Biochemist: The target is exodeoxyribonuclease III from Seriola lalandi dorsalis.

Target sequence: MERIDSSGSLPCGQMERDKNGRWIKIRFTVDKKQWTIMNVYAPNDEVERTQFIRTITHRGKDCDIIMGDFNLKQSTMDVNENCKWRQDMSRTVLQNLLSVNNLCDLWRHQHPKGRDYTRVQSHLGLIKRSRIDLVLVKKMMVGMFNTVRFNLNFLSDHAFIWVGVESKGEERGGVYGILMQTY

Starting minibinder: MSNEERVRKAAEEAAREESEKIREEVGADIKPPQIYVDAFEDGDDYIIDVHVAFPNGNVRLRRIKLPKEDE

Computed backbone of the complex, before any changes:
Amino acid sequence: MERIDSSGSLPCGQMERDKNGRWIKIRFTVDKKQWTIMNVYAPNDEVERTQFIRTITHRGKDCDIIMGDFNLKQSTMDVNENCKWRQDMSRTVLQNLLSVNNLCDLWRHQHPKGRDYTRVQSHLGLIKRSRIDLVLVKKMMVGMFNTVRFNLNFLSDHAFIWVGVESKGEERGGVYGILMQTY
Amino acid sequence: MSNEERVRKAAEEAAREESEKIREEVGADIKPPQIYVDAFEDGDDYIIDVHVAFPNGNVRLRRIKLPKEDE
């Protein structure tokens, strides 16, 4: 289903989507700048996730932001002590996606040694925490973003992720912020 | 409260409302949709566009206008 008008005017935007419901690409224009954002929901299974990341690697060329649930743990800094650390072949394909599309992990860029989490689980009496919801931005655009906040949501075991956009009086577009919620 | 906090909280509340509608529509045992919100400035307002992306690829859009306030 395409964008549907409501009781008010909707923005002039375009949507492109995955048949399997694993990604959606949204394009919208604010003032004179077009934004392209891809929201992803990567598979939980390691093999399926690896193939998924490969398939979207070529779709990131025109994306300013790729964000969503990547369902993978990039480093031991991205999990708490209750998470078991394992090999994950999807890490290599994620790094390739970043390299090919000139993207970086925005939160990790802003907090090189930080620990914060987007998913909280209770399992067998232990609280597991991990950062598996990512905001990937073009490296050249890193300076446009000033806030990445994770806020717990009682309706989900994933946090809301808010990305603040700030204009400093030059080419910035009119976007004020972006929020994502993943189940 | 700063305008950024006002906008973020409005976006979070709208996403929560959409999640609750979806749970009522499809039940708790079906994978819920992803919710994406973009907010931008338009004159004296912030515009908050809530996109509900279903696993089958369908998307619903809801728009909220939030007046700017002095900080």
């Amino acid at each position: 289903m395409e964008r549907i008008d409501s009781s008010g005017s909707l923005p002039c935007g375009q949507m492109e989507r995955d048949k399997n419901g694993r990604w959606i690409k949204i394009r919208f224009t604010v003032d004179k700048k077009q934004w392209t954002i891809m929201n992803v929901y990567a598979p939980n299974d390691e093999v399926e996730r690896t193939q998924f990341i490969r398939t979207i690697t070529h779709r990131g060329k025109d994306c300013d932001i790729i964000m969503g649930d990547f369902n993978l743990k990039q480093s031991t800094m991205d999990v708490n002590e209750n998470c078991k650390w394992r090999q994950d072949m999807s890490r290599t394909v994620l790094q390739n996606l970043l390299s090919v599309n000139n993207l970086c992990d925005l939160w990790r860029h802003q907090h090189p040694k930080g620990r914060d989490y987007t998913r909280v689980q209770s399992h067998l009496g232990l609280i597991k925490r991990s950062r598996i919801d990512l905001v990937l931005v073009k490296k050249m655009m890193v300076g446009m973003f000033n806030t990445v906040r994770f806020n717990l949501n009682f309706l989900s075991d994933h946090a809301f992720i808010w990305v603040g956009v700030e204009s400093k009086g030059e080419e910035r577009g009119g976007v004020y912020g972006i929020l994502m919620q993943t189940y | 409260m700063s305008n950024e906090e006002r906008v973020r909280k409005a976006a979070e509340e709208a996403a929560r409302e959409e999640s609750e509608k979806i749970r009522e529509e499809v039940g708790a045992d079906i994978k819920p949709p992803q919710i994406y919100v973009d907010a931008f400035e338009d004159g004296d307002d912030y515009i908050i566009d809530v996109h509900v992306a279903f696993p089958n690829g369908n998307v619903r859009l809801r728009r909220i206008k939030l007046p700017k306030e002095d900080e």

Structural biologist: All structures and outcomes here come from computed predictions, with no measured affinities behind them.

Biochemist: What does R8Y+Y46M+D49V do to the binder?

Structural biologist: It ranks about the same, so the parent stays. Tyr8 keeps arginine's packing against target Arg149 and Trp162 without the like charge, but Met46 loses target Tyr176. Position 49 makes no lasting contact, and the binder shifts. Gains and losses may cancel.

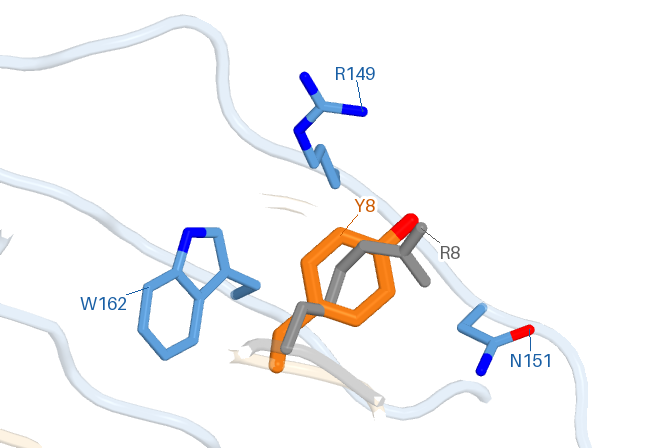
R8Y near target Arg149 and Trp162, with the old side chain gray, the new one orange and target residues blue. Here and below, any dashes link polar atoms that lie close in one sampled model; the text goes by what most predictions agree on, which may be fewer bonds.

Biochemist: And Y36I+L61V+L66W?

Structural biologist: The modelled interface improves greatly, making this the parent. Ile36 meets target Asn39 instead of Ile26, Ile37 and Ile178, while Val61 trades target Leu10 for Met15. Trp66 reaches target Met1 and Arg3, where leucine had no steady partner, and binder Glu17 forms a salt bridge with that arginine. The broad indole plausibly suits those long side chains, but no mutation is isolated.

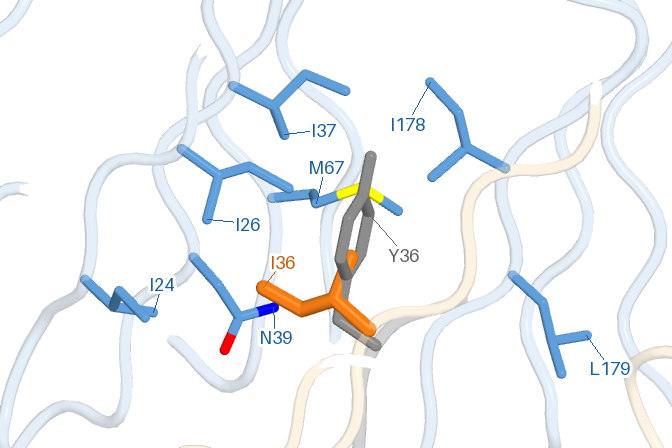
Y36I among target Ile26, Ile37, Asn39 and Ile178.

Biochemist: How does E41T+F54L fare?

Structural biologist: It ranks lower. Glu41 rests against target Tyr176, whereas Thr41 here only brushes target Glu170 and Gly174. Leu54 drops a faint contact with target Gly21. The lost tyrosine packing may be the cost.

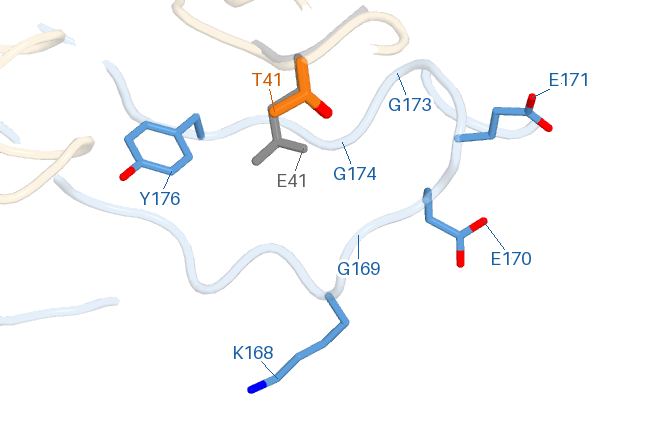
E41T near target Glu170, Gly174 and Tyr176.

Biochemist: What about I36D+R62N?

Structural biologist: It is far less likely to bind, by the model. The parent's Ile36 touches target Asn39, and its Arg62 pairs with target Asp5, though close to target Arg3. The variant cannot be placed reliably, so its contacts are unknown. Burying a carboxylate or removing the salt bridge could each hurt.

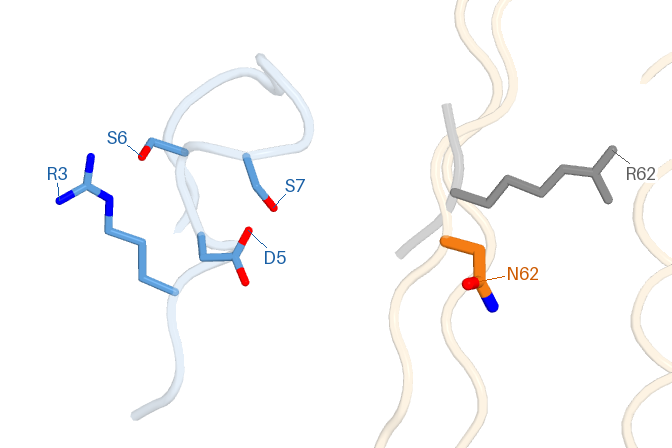
R62N near target Arg3 and Asp5.

Biochemist: And R6K+I35L+K68M?

Structural biologist: That trial is inferior by the score. Ile35 packs and pairs backbones with target Gln181, which Leu35 only grazes, and binder Glu4 loses target Tyr176. Positions 6 and 68 have no steady partners either way, so I suspect the binder's strand prefers beta-branched isoleucine.

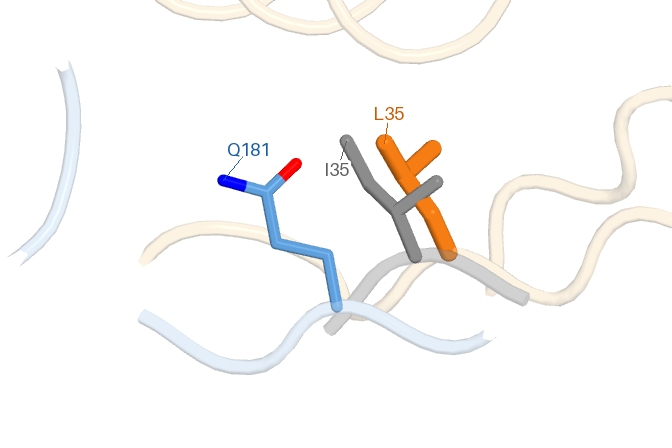
I35L beside target Gln181.

Biochemist: What happens with V37Q+F54L+R63N?

Structural biologist: The modelled interface deteriorates. Gln37 preserves valine's backbone bond and packing with target Leu179, and Leu54 again lacks a partner. Asn63 gives up arginine's packing against target Leu10, perhaps because it is shorter, though the cause is not isolated.

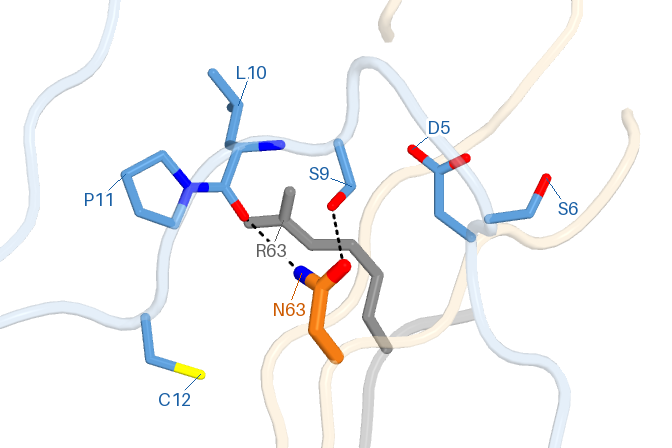
R63N near target Asp5 and Leu10.

Biochemist: And F40L+F54L+K65Q?

Structural biologist: This ranks higher and becomes the parent. Leu40 keeps target Val30 and adds Val175, suggesting a good aliphatic fit. Leu54 now bonds through its backbone to target Arg17, while Gln65 loses a backbone bond to target Ile4. Binder Gln34 gains a hydrogen bond to target Asn39, and binder Glu17 loses its salt bridge. F54L also appears in losing trials, so its contribution is unclear.

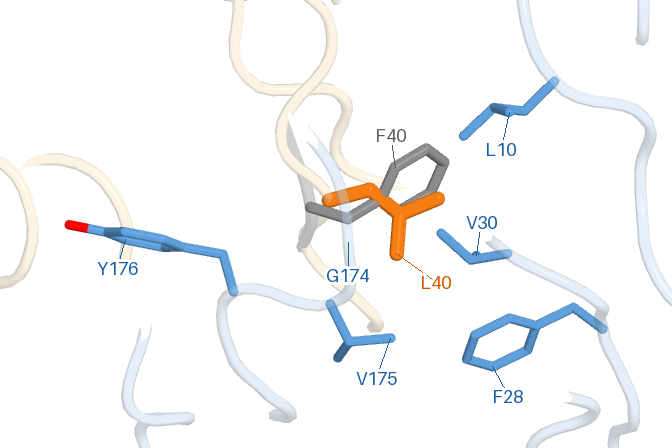
F40L near target Phe28, Val30 and Val175.

Biochemist: How about S19G+D42I+R60F?

Structural biologist: It ranks far lower. Gly19 removes serine's hydrogen bond to target Gln181, and glycine may also loosen the helix. Ile42 loses a glancing contact with target Ser9, while position 60 has no stable contact before or after.

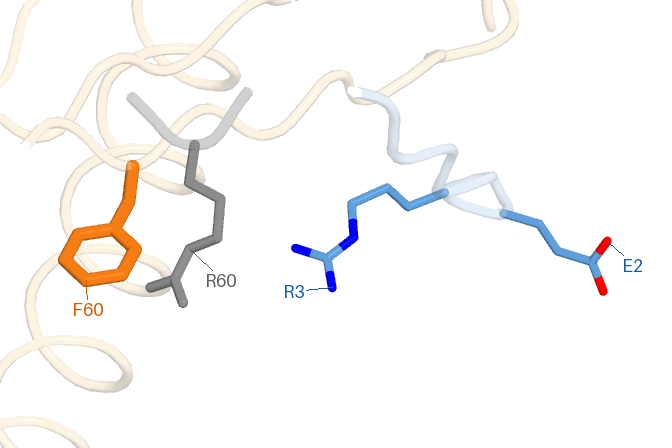
R60F with target Glu2 and Arg3.

Biochemist: What does V37F+E41N+A53E give?

Structural biologist: A design far inferior by the score. Phe37 still touches target Leu179 but loses their backbone bond. Asn41 loses the backbone bond to target Gly174 and packing against Tyr176. Glu53 lies against target Ile24, as alanine does, putting charge beside a hydrophobic group. Disrupted strand pairing is a plausible cause.

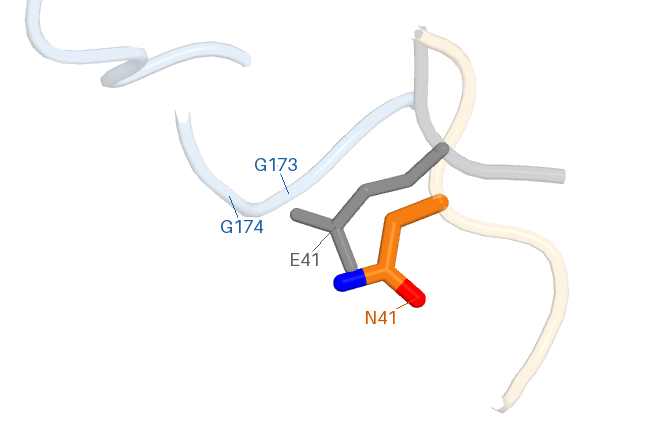
E41N near target Gly173 and Gly174, with the old binder laid onto the new pose.

Biochemist: And R16Y+E41Y+Y46W?

Structural biologist: The modelled interface deteriorates sharply. Arg16 spans target Phe154, Leu155 and Phe160, whereas Tyr16 retains only Leu155. Tyr41 and Trp46 both lose target Tyr176, the bond to target Gly174 goes, and the binder shifts. These bulky rings may fit poorly.

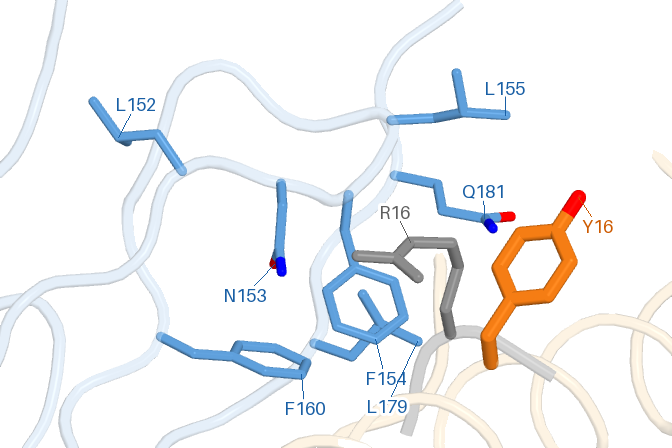
R16Y near target Phe154, Leu155 and Phe160.

Biochemist: What about E25W+K31F+A53Q?

Structural biologist: By the model, it is less likely to bind. Phe31 loses lysine's contact with target Tyr41, although binder Pro32 picks it up. Position 25 stays off the interface, and Gln53 keeps target Ile24. Binder Gln34 loses its bond to the backbone of target Asn39, which may contribute.

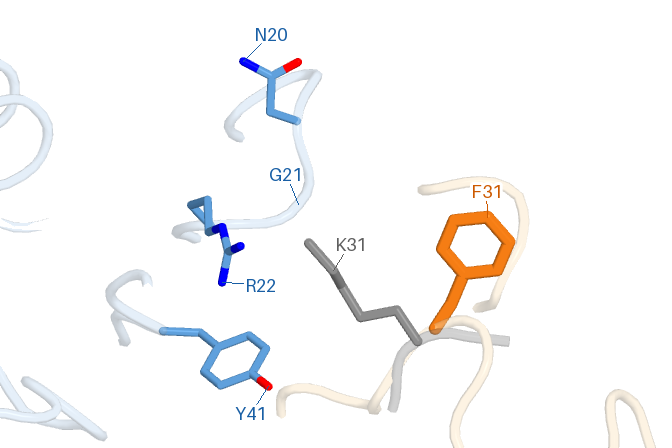
K31F near target Arg22 and Tyr41.

Biochemist: And E4I+E5K+E41Y?

Structural biologist: That ranks much lower. Glu4 hydrogen-bonds to target Trp162 and, through backbone, Tyr176; Ile4 merely touches target Val175. Lys5 loses a faint contact with target Arg149, and Tyr41 again gives up the bond to target Gly174. The binder appears to lose its hold around target Tyr176.

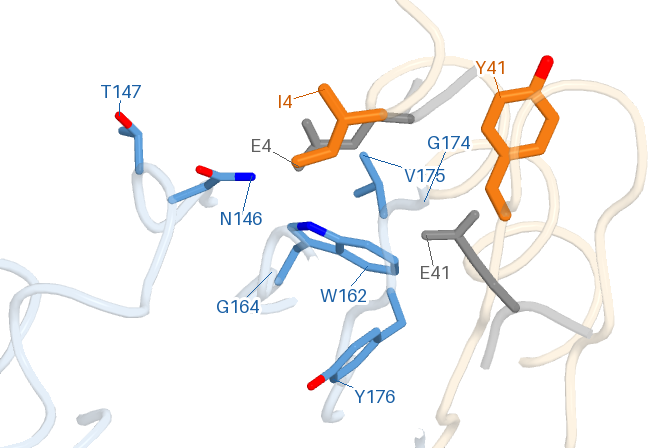
E4I+E41Y near target Trp162, Gly174 and Tyr176.

Biochemist: How does S19T+E41T fare?

Structural biologist: It is far superior by the score and becomes the parent. Thr19 keeps serine's bond to target Gln181 and adds packing against Leu155, plausibly through its extra methyl. Thr41 retains target Tyr176 and the backbone pairing with Gly174, adding a side-chain bond to that glycine's backbone. Binder Arg23 also bonds to target Leu155. E41T ranks lower alongside F54L in an earlier parent, so either context matters or S19T supplies the gain.

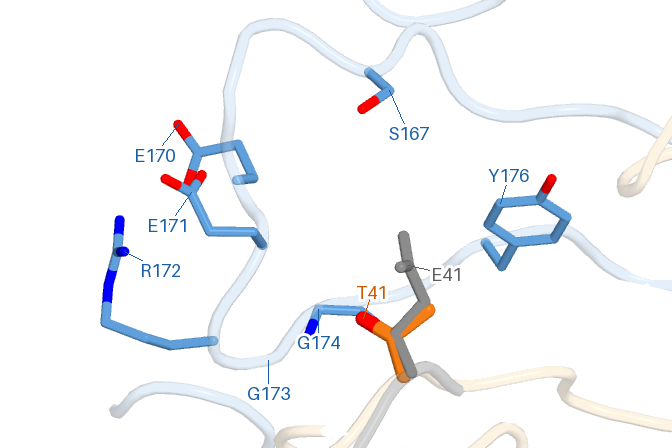
E41T near target Gly173, Gly174 and Tyr176.

Biochemist: And E20H+Q34V?

Structural biologist: The model makes this much less likely to bind. His20 loses glutamate's contact with target Leu155. Val34 touches target Ile26 and Asn39 but lacks the amide that hydrogen-bonds to the latter. Those losses may explain why the binder shifts.

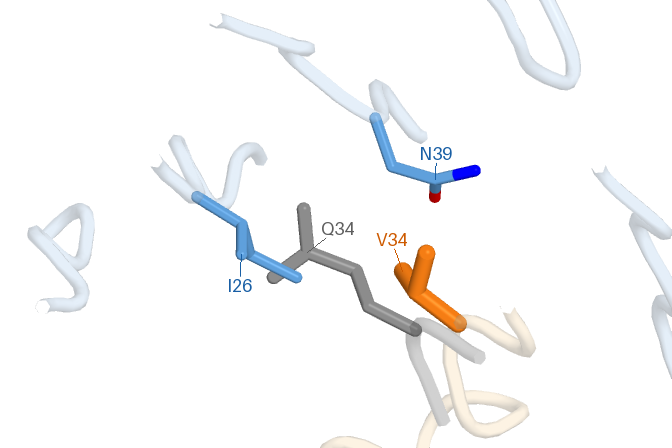
Q34V near target Ile26 and Asn39, with the old binder laid onto the new pose.

Biochemist: What about R16I+K31I+T41Q?

Structural biologist: It ranks far lower. Ile16 keeps target Leu155 and Phe160 but misses Phe154, and Ile31 cannot make lysine's hydrogen bond to target Tyr41. Gln41 loses threonine's bonds to target Gly174 and its packing against Tyr176. Any of these could matter.

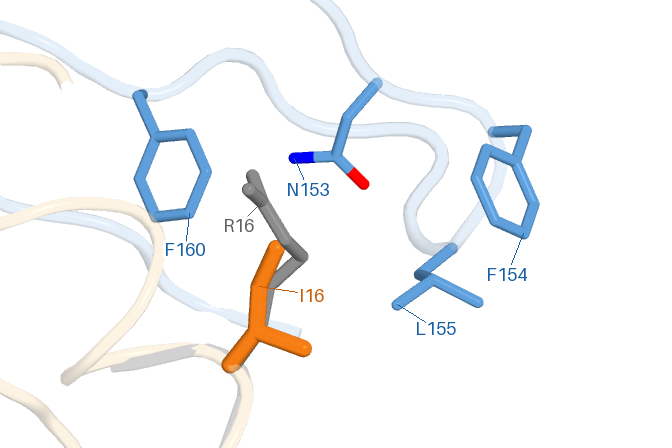
R16I near target Phe154, Leu155 and Phe160.

Biochemist: Which design is best overall?

Structural biologist: The one carrying S19T+Y36I+F40L+E41T+F54L+L61V+K65Q+L66W. It ranks far higher than the start, with a confidently predicted interface.

Final sequence: MSNEERVRKAAEEAAREETEKIREEVGADIKPPQIIVDALTDGDDYIIDVHVALPNGNVRVRRIQWPKEDE

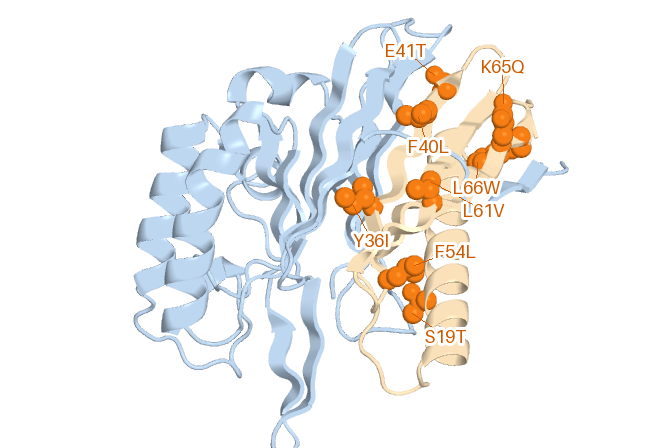
The final complex, with the target pale blue, the binder pale orange and side chains that differ from the start as orange spheres.

Biochemist: What does this target want from a binder?

Structural biologist: The predictions favor a strand whose Ile35, Val37, Ala39 and Thr41 pair with the target backbone from Gly174 to Gln181. Aliphatic side chains suit the positions between: in the final model, binder Ile36 meets target Ile24, Ile26 and Met180, and binder Leu40 meets target Phe28, Val30 and Val175.

On the binder's helix, they favor Glu4 bonding near target Trp162 and Tyr176, a long Arg16 across target Phe154, Leu155 and Phe160, and a small hydroxyl side chain at 19 for target Gln181. Polar Lys31 and Gln34 on the binder engage target Tyr41 and Asn39, while its aromatic Trp66 covers target Met1 and Arg3.

They disfavor designs with glycine at 19, aspartate at 36, hydrophobic replacements at 4, 31 or 34, or tyrosine, asparagine or glutamine at 41. Because the mutations come in groups, each individual preference remains an inference.